Nanobody design against a Bradyrhizobium transcription factor

The target is a transcription factor from Bradyrhizobium, or possibly one domain of it: MKRKQLEIPPAAARQVMECLRAYQADRSELKRDAIAAAARHILLEHMPKGTKLRLSEVRELFERMRKPADRA

The starting nanobody, numbered sequentially along its chain, is: QVQLVESGGGLVQAGGSLRLACIASGRFFKYYAAAWFRQAPGKEREFVAAISWRGDSTYYGESVKGRFTISRDNAKNTVYLQMNRLKPEDTAVYFCAAGAYEDVRRFLRSNAHFWGQGTQVTVSS

The predicted pose of the binder on its target:
């Protein structure tokens, strides 16, 4: 997935990182969807209205960031 | 990471009005769609109304359409249900719910992600 331009306030970036941490910790797929959706909405709040950002794209990003950098 | 507490329930005469509030704790409530459901004794939980996270889209159950209005005030982390022209059939425990839904009609088919404990509304004739 290509990286999208993210020009968001530092406070919003911290909120997205909070979501990522909660996403990494939660084992429930239902709650993971809710967490990713909140992050998507945080991002959209700081983008032009009509911006296309799918939930699946945010989930994919969060899943890639969950992957261990090491391959044990 | 959303906790929901309902308030504003009580006893009201038929034809009267009542306003419920759902007060959320947690920093991310404004990023969730919200809804009201109700459950009368011995009946299944019934969808009442929903509002999108931006507050720009609403959806109502047929039995309340035209009488109830859902709204939200994200500065206060609160969702409201204005209930007008109340009928005895509106007597129920009213629950606030939140979900990560873009289309608020998803509350009709899916379990919400967060639920409040409910507030009793009793409409007497």

All structures and effects on binding described here are computed predictions, not measurements.

1. The first candidate has tyrosine in place of the binder's Trp53, in CDR2, and phenylalanine in place of Ala100, in CDR3. It ranks lower than the starting design, and both changes are dropped. Trp53 packs against the target's His41 and hydrogen bonds to it, while Ala100 just grazes the target's Ala34 and Ala37. The candidate has no reliable pose, so its contacts cannot tell us which change is responsible.

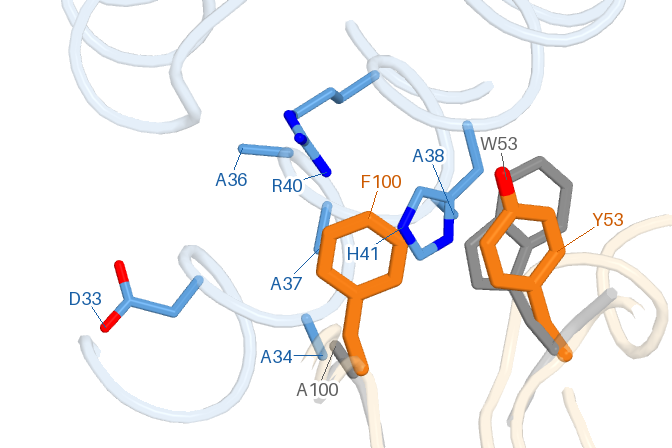
Phenylalanine in place of Ala100 and tyrosine in place of Trp53 are laid onto the earlier pose near the target's Ala34, Ala37 and His41, with old side chains gray, new ones orange and target residues blue. The close-ups each come from a single predicted structure, whose polar contacts are dashed; the discussion ignores those that don't recur across predictions.

2. With only tyrosine in place of Trp53, predicted affinity falls, and the tryptophan stays. The model again cannot place the binder with confidence. Tyrosine is aromatic and can donate a hydrogen bond, but its ring is smaller and its donor sits elsewhere, so it probably cannot both cover and bond to the target's His41 as the indole does.

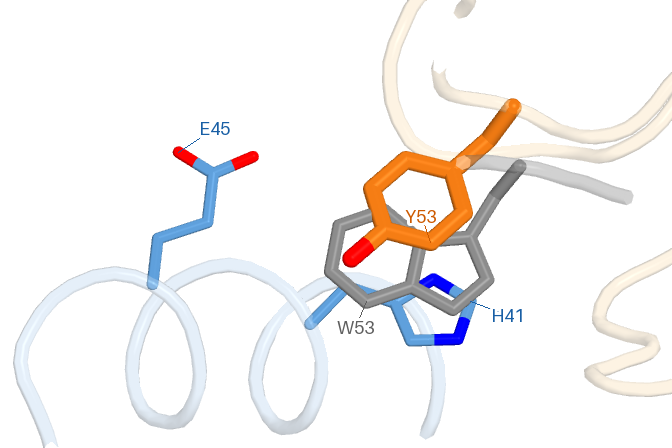
Tyrosine in place of Trp53, with the target's His41 and Glu45.

3. Tryptophan in place of Tyr32, in CDR1, is predicted to be tolerated, ranking about level with the starting design, and is not adopted. Like tyrosine, it packs against the target's Ala34 and hydrogen bonds to that residue's backbone, which suggests that either aromatic donor will serve. Elsewhere, the binder's Phe28 trades the target's Gln15 and Ile42 for Ala38, and the binder's Phe114 picks up the target's Lys31, with no apparent net benefit.

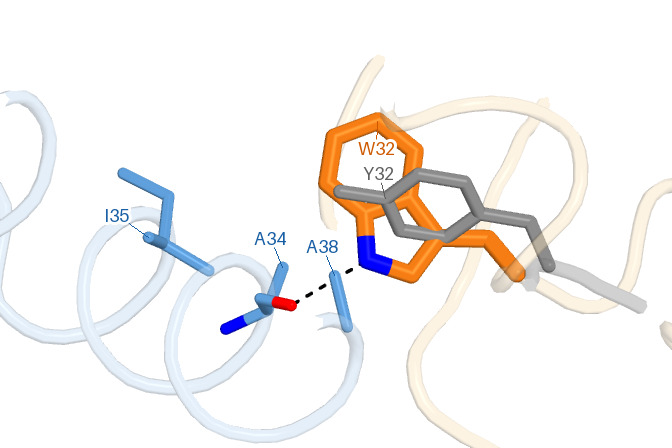
Tryptophan in place of Tyr32, with the target's Ala34, Ile35 and Ala38.

4. Methionine in place of Tyr31, also in CDR1, is predicted to impair binding and is discarded. Tyr31 lies against Ala38, His41 and Ile42 on the target helix, makes a backbone hydrogen bond with His41, and also hydrogen bonds to Glu45. No dependable pose emerges with methionine. It is hydrophobic, but has neither a flat ring nor a hydroxyl, and this mixed apolar and polar patch likely calls for both.

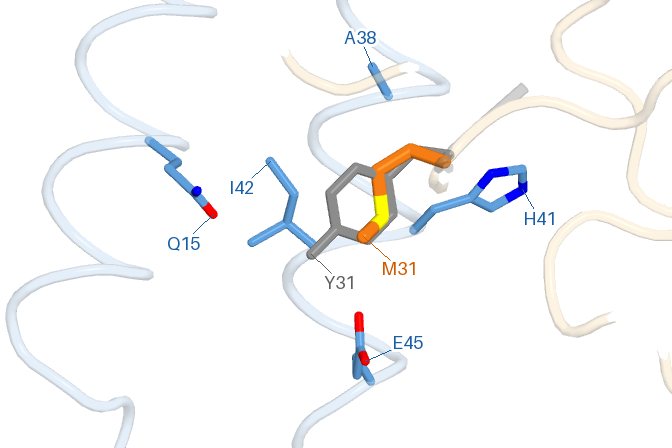
Methionine in place of Tyr31, with the target's Ala38, His41, Ile42 and Glu45.

5. This candidate combines phenylalanine in place of Tyr32, tyrosine in place of Trp53, and aspartate in place of Glu102 in CDR3. Predicted affinity falls, and the starting design remains the best so far. Phenylalanine lacks the hydroxyl that presumably bonds to the target's Ala34 backbone, and aspartate shortens the acid that forms a salt bridge with the target's Arg40 and a hydrogen bond with His41. However, the pose is uncertain and tyrosine at 53 ranks lower by itself, so neither of the other changes can be judged.

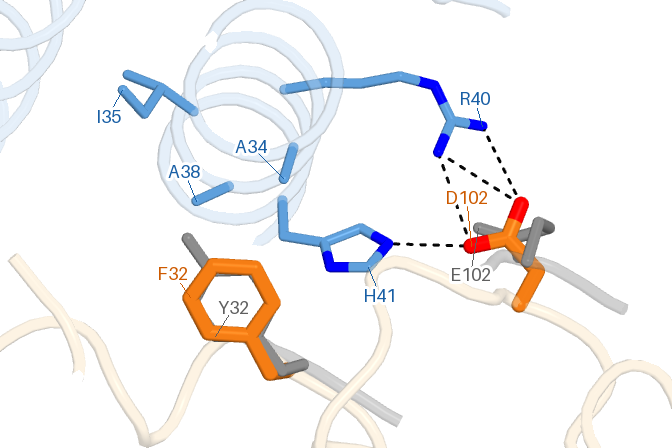
Phenylalanine in place of Tyr32 and aspartate in place of Glu102, with the target's Ala34, Ala38, Arg40 and His41.

6. Tyrosine in place of Arg54, in CDR2, ranks lower and is left behind. The arginine only brushes the target's Leu44, yet the candidate has no well-defined placement on the target. So slight a contact does not explain the result.

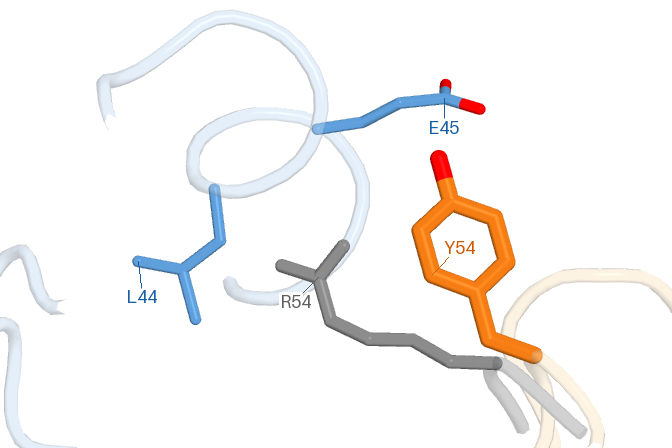
Tyrosine in place of Arg54, laid onto the earlier pose beside the target's Leu44 and Glu45.

7. Glycine in place of Arg54, together with asparagine in place of Ala100, is predicted to diminish binding, and neither is kept. Both original residues make only marginal contact, Arg54 with the target's Leu44 and Ala100 with its Ala34 and Ala37. Glycine could loosen CDR2, and asparagine brings a larger, polar group toward an apolar surface. Without a trustworthy pose or separate tests, both explanations remain guesses.

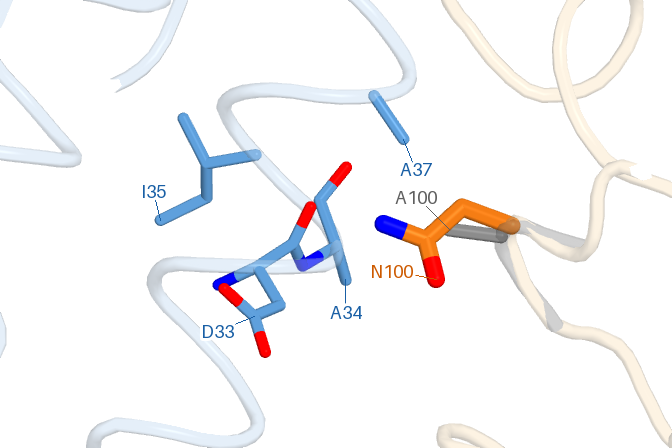
Asparagine in place of Ala100, laid onto the earlier pose near the target's Asp33, Ala34 and Ala37.

8. Next come leucine in place of Phe28 in CDR1, with phenylalanine in place of Tyr101 and aspartate in place of Glu102 in CDR3. Predicted affinity rises, and this becomes the best design so far. Phe28 packs against the target's Gln15, Glu18, Cys19 and Ile42, whereas leucine keeps only Cys19. Phe101 lightly touches the target's His41, where the tyrosine had no persistent contact. Asp102 preserves the salt bridge to Arg40 and the hydrogen bond to His41, so the shorter acid evidently reaches. These contacts do not account for the gain, and no single change can be credited.

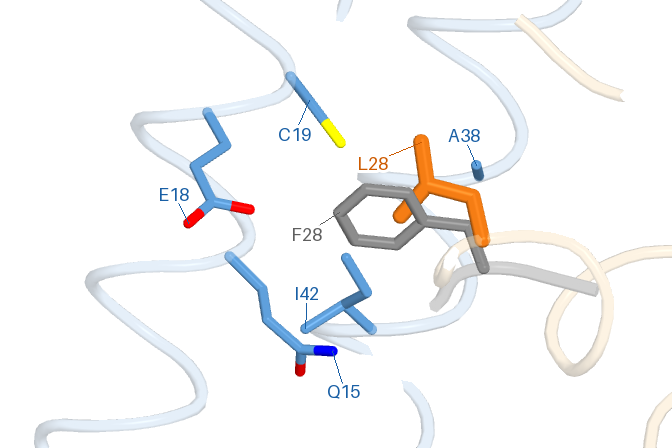
Leucine in place of Phe28, with the target's Gln15, Glu18, Cys19, Ala38 and Ile42.

9. Arginine in place of Trp53, tyrosine in place of Phe101 and asparagine in place of Arg109, in CDR3, together rank far lower. The best design so far stands, and the candidate's pose is unresolved. Of the residues replaced, Trp53 packs against the target's His41, Phe101 hardly meets it, and Arg109 has no lasting contact with the target. Exchanging the indole for a flexible, charged chain is the likeliest cause, though it is not tested separately.

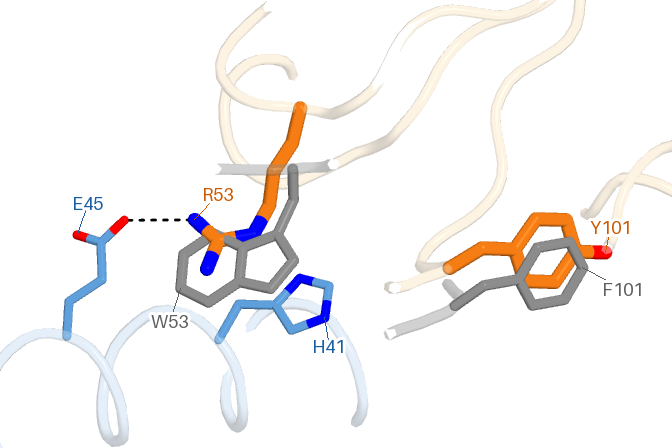
Arginine in place of Trp53 and tyrosine in place of Phe101, with the target's His41 and Glu45.

10. Isoleucine in place of Tyr32 is predicted to be very damaging, so tyrosine stays. In the best design so far, Tyr32 lies across the target's Ala34 and Ala38 and hydrogen bonds to the Ala34 backbone. The isoleucine candidate cannot be positioned reliably. Alanines leave a helix surface shallow and its backbone accessible, which plausibly suits a flat ring with a donor, such as tyrosine or tryptophan, better than a short, branched hydrocarbon.

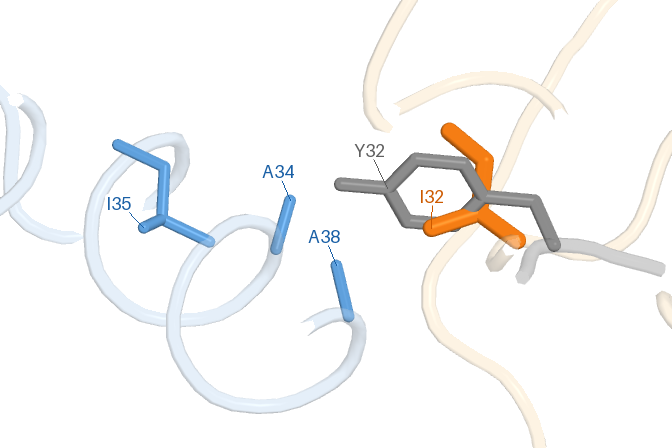
Isoleucine in place of Tyr32, with the target's Ala34, Ile35 and Ala38.

11. Arginine in place of Lys30, in CDR1, and proline in place of Val104, in CDR3, are predicted to improve binding, and both are carried forward. Lys30, salt bridged to the target's Glu45 at the start, only just reaches it in the best design so far. Arginine restores the bridge, perhaps through its longer reach and a guanidinium group well shaped for a carboxylate. Neither valine nor proline at 104 makes steady contact with the target, but proline could stiffen the loop, so the gain may be shared.

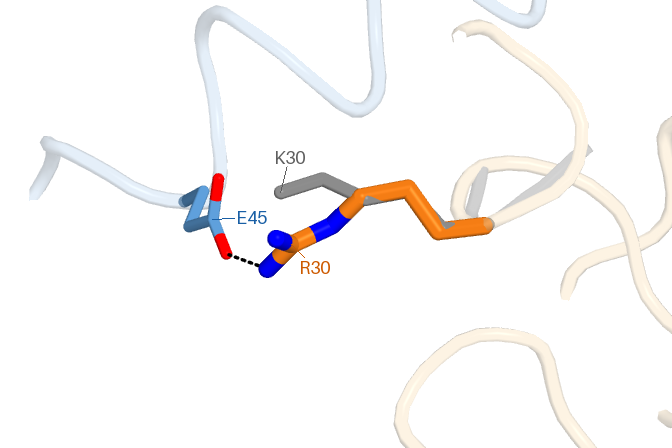
Arginine in place of Lys30, with the target's Glu45.

12. With leucine in place of Arg30, predicted affinity falls sharply, and arginine is retained. The salt bridge to the target's Glu45 disappears, and leucine finds no stable contact to replace it. Because this change comes alone, it is good evidence that the charge pair matters in the model.

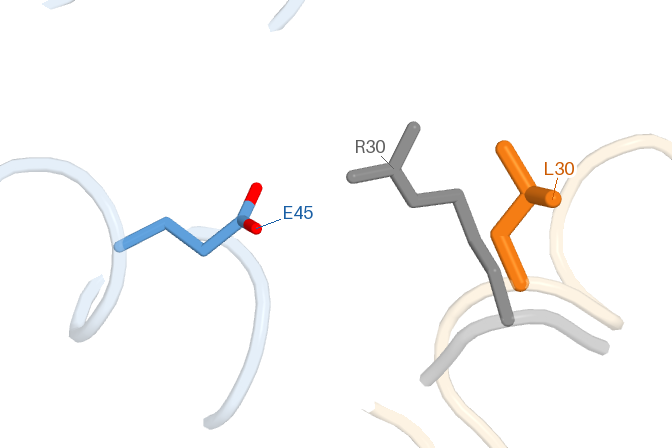
Leucine in place of Arg30, with the target's Glu45.

13. Glycine in place of Ala100 is predicted to boost binding greatly, giving a new best design so far. The alanine by this stage packs against the target's Ala34, while glycine merely skims Ala37 and His41, so added contact at this position is an unlikely explanation. Removing the methyl group may let CDR3 settle closer to the helix, or permit a backbone conformation that alanine resists. That would fit the lower ranks with phenylalanine and asparagine here, although both came with other changes.

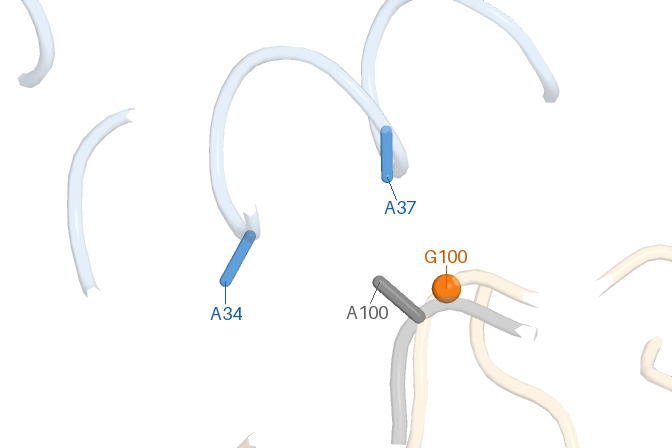
Glycine in place of Ala100, with the target's Ala34 and Ala37.

14. A candidate with lysine in place of Arg30 and leucine in place of Tyr32 ranks much lower and is set aside. Lysine keeps the positive charge but fails to hold the target's Glu45. Leucine loses the hydrogen bond to the target's Ala34 backbone and has only glancing contact with Ala34 and Ala38. Both losses agree with earlier candidates, though their shares cannot be separated.

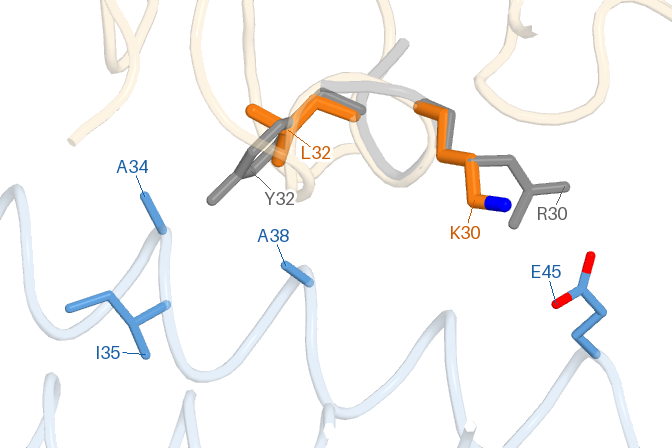
Leucine in place of Tyr32 and lysine in place of Arg30, with the target's Ala34, Ala38 and Glu45.

15. Glycine in place of Leu28, valine in place of Asp102 and tryptophan in place of Phe114, in CDR3, are predicted to impair binding severely. None is kept, and the model offers no convincing pose. Glycine removes the side chain that packs against the target's Cys19 and Ala38. Valine cannot reproduce the aspartate's salt bridge to Arg40 or its hydrogen bond to His41, and tryptophan adds bulk where Phe114 rests on Ala34. Any of these could contribute.

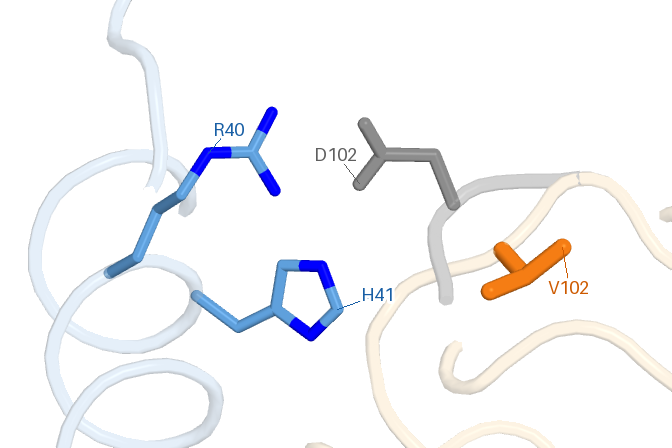
Valine in place of Asp102, laid onto the earlier pose beside the target's Arg40 and His41.

16. Glutamate in place of Trp53 lowers predicted affinity steeply and is not taken up. Trp53 now packs against the target's His41 and Glu45 as well as hydrogen bonding to His41, whereas the candidate's placement is unreliable. Glutamate gives up the broad ring and would put a negative charge near Glu45. Since neutral tyrosine also ranks lower, as does the candidate containing arginine, loss of the indole is probably the common problem.

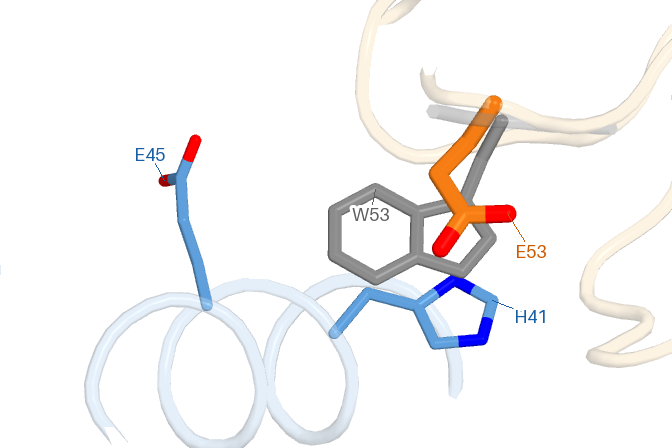
Glutamate in place of Trp53, laid onto the earlier pose beside the target's His41 and Glu45.

17. Leucine in place of Tyr32, paired with glutamine in place of Asp102, is predicted to diminish binding markedly, and the best design so far is unchanged. There is no credible pose to inspect. Leucine lacks the ring and donor that tyrosine presents to the target's Ala34 and Ala38. Glutamine might still hydrogen bond to His41, but has no charge for a salt bridge with Arg40. The change at 32 may be sufficient, so the cost of glutamine is unknown.

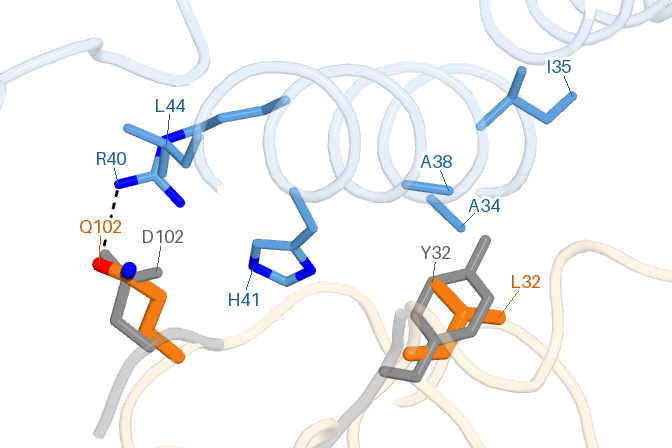
Leucine in place of Tyr32 and glutamine in place of Asp102, with the target's Ala34, Ala38, Arg40 and His41.

The best design overall is candidate 13, which carries Leu28, Arg30, Gly100, Phe101, Asp102 and Pro104. It ranks far higher than the starting design, and its interface is predicted with confidence.

Its sequence is: QVQLVESGGGLVQAGGSLRLACIASGRLFRYYAAAWFRQAPGKEREFVAAISWRGDSTYYGESVKGRFTISRDNAKNTVYLQMNRLKPEDTAVYFCAAGGFDDPRRFLRSNAHFWGQGTQVTVSS

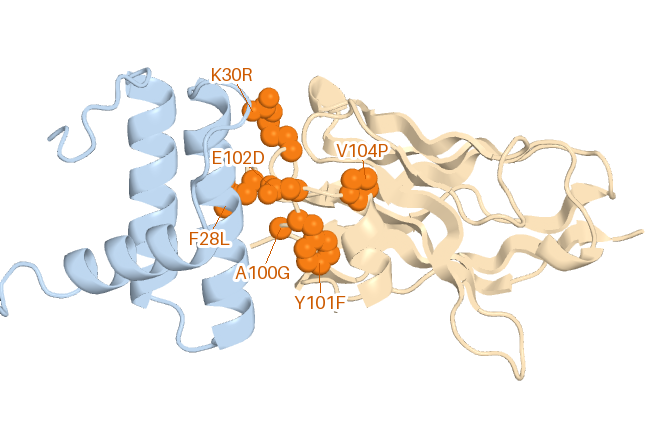
The final complex, with the target pale blue, the binder pale orange and side chains that differ from the start as orange spheres.

The predictions favor a binder that lays aromatic side chains along the target helix through Ala34, Ala38 and His41, with complementary charges alongside. At binder position 31 they favor tyrosine, covering Ala38, His41 and Ile42 and bonding to Glu45. Position 32 appears to need an aromatic donor for the Ala34 backbone, either tyrosine or tryptophan, and position 53 prefers tryptophan against His41. Arginine at 30 pairs with the target's Glu45, and an acid at 102 engages its Arg40 and His41. Glycine at 100 gives the clearest predicted gain from a single change.

The binder's Leu28 adds packing against the target's Cys19 and Ala38, Phe114 against Ala34, and His113 against Leu30 and Ala34, with a hydrogen bond to Asp33. Their individual importance is untested, as is that of Phe101 and Pro104.

The predictions argue against aliphatic residues at binder positions 30, 31 and 32, against replacing Trp53, and against even a small side chain at 100. More tentatively, they favor keeping the negative charge at 102 and leaving Arg54 alone.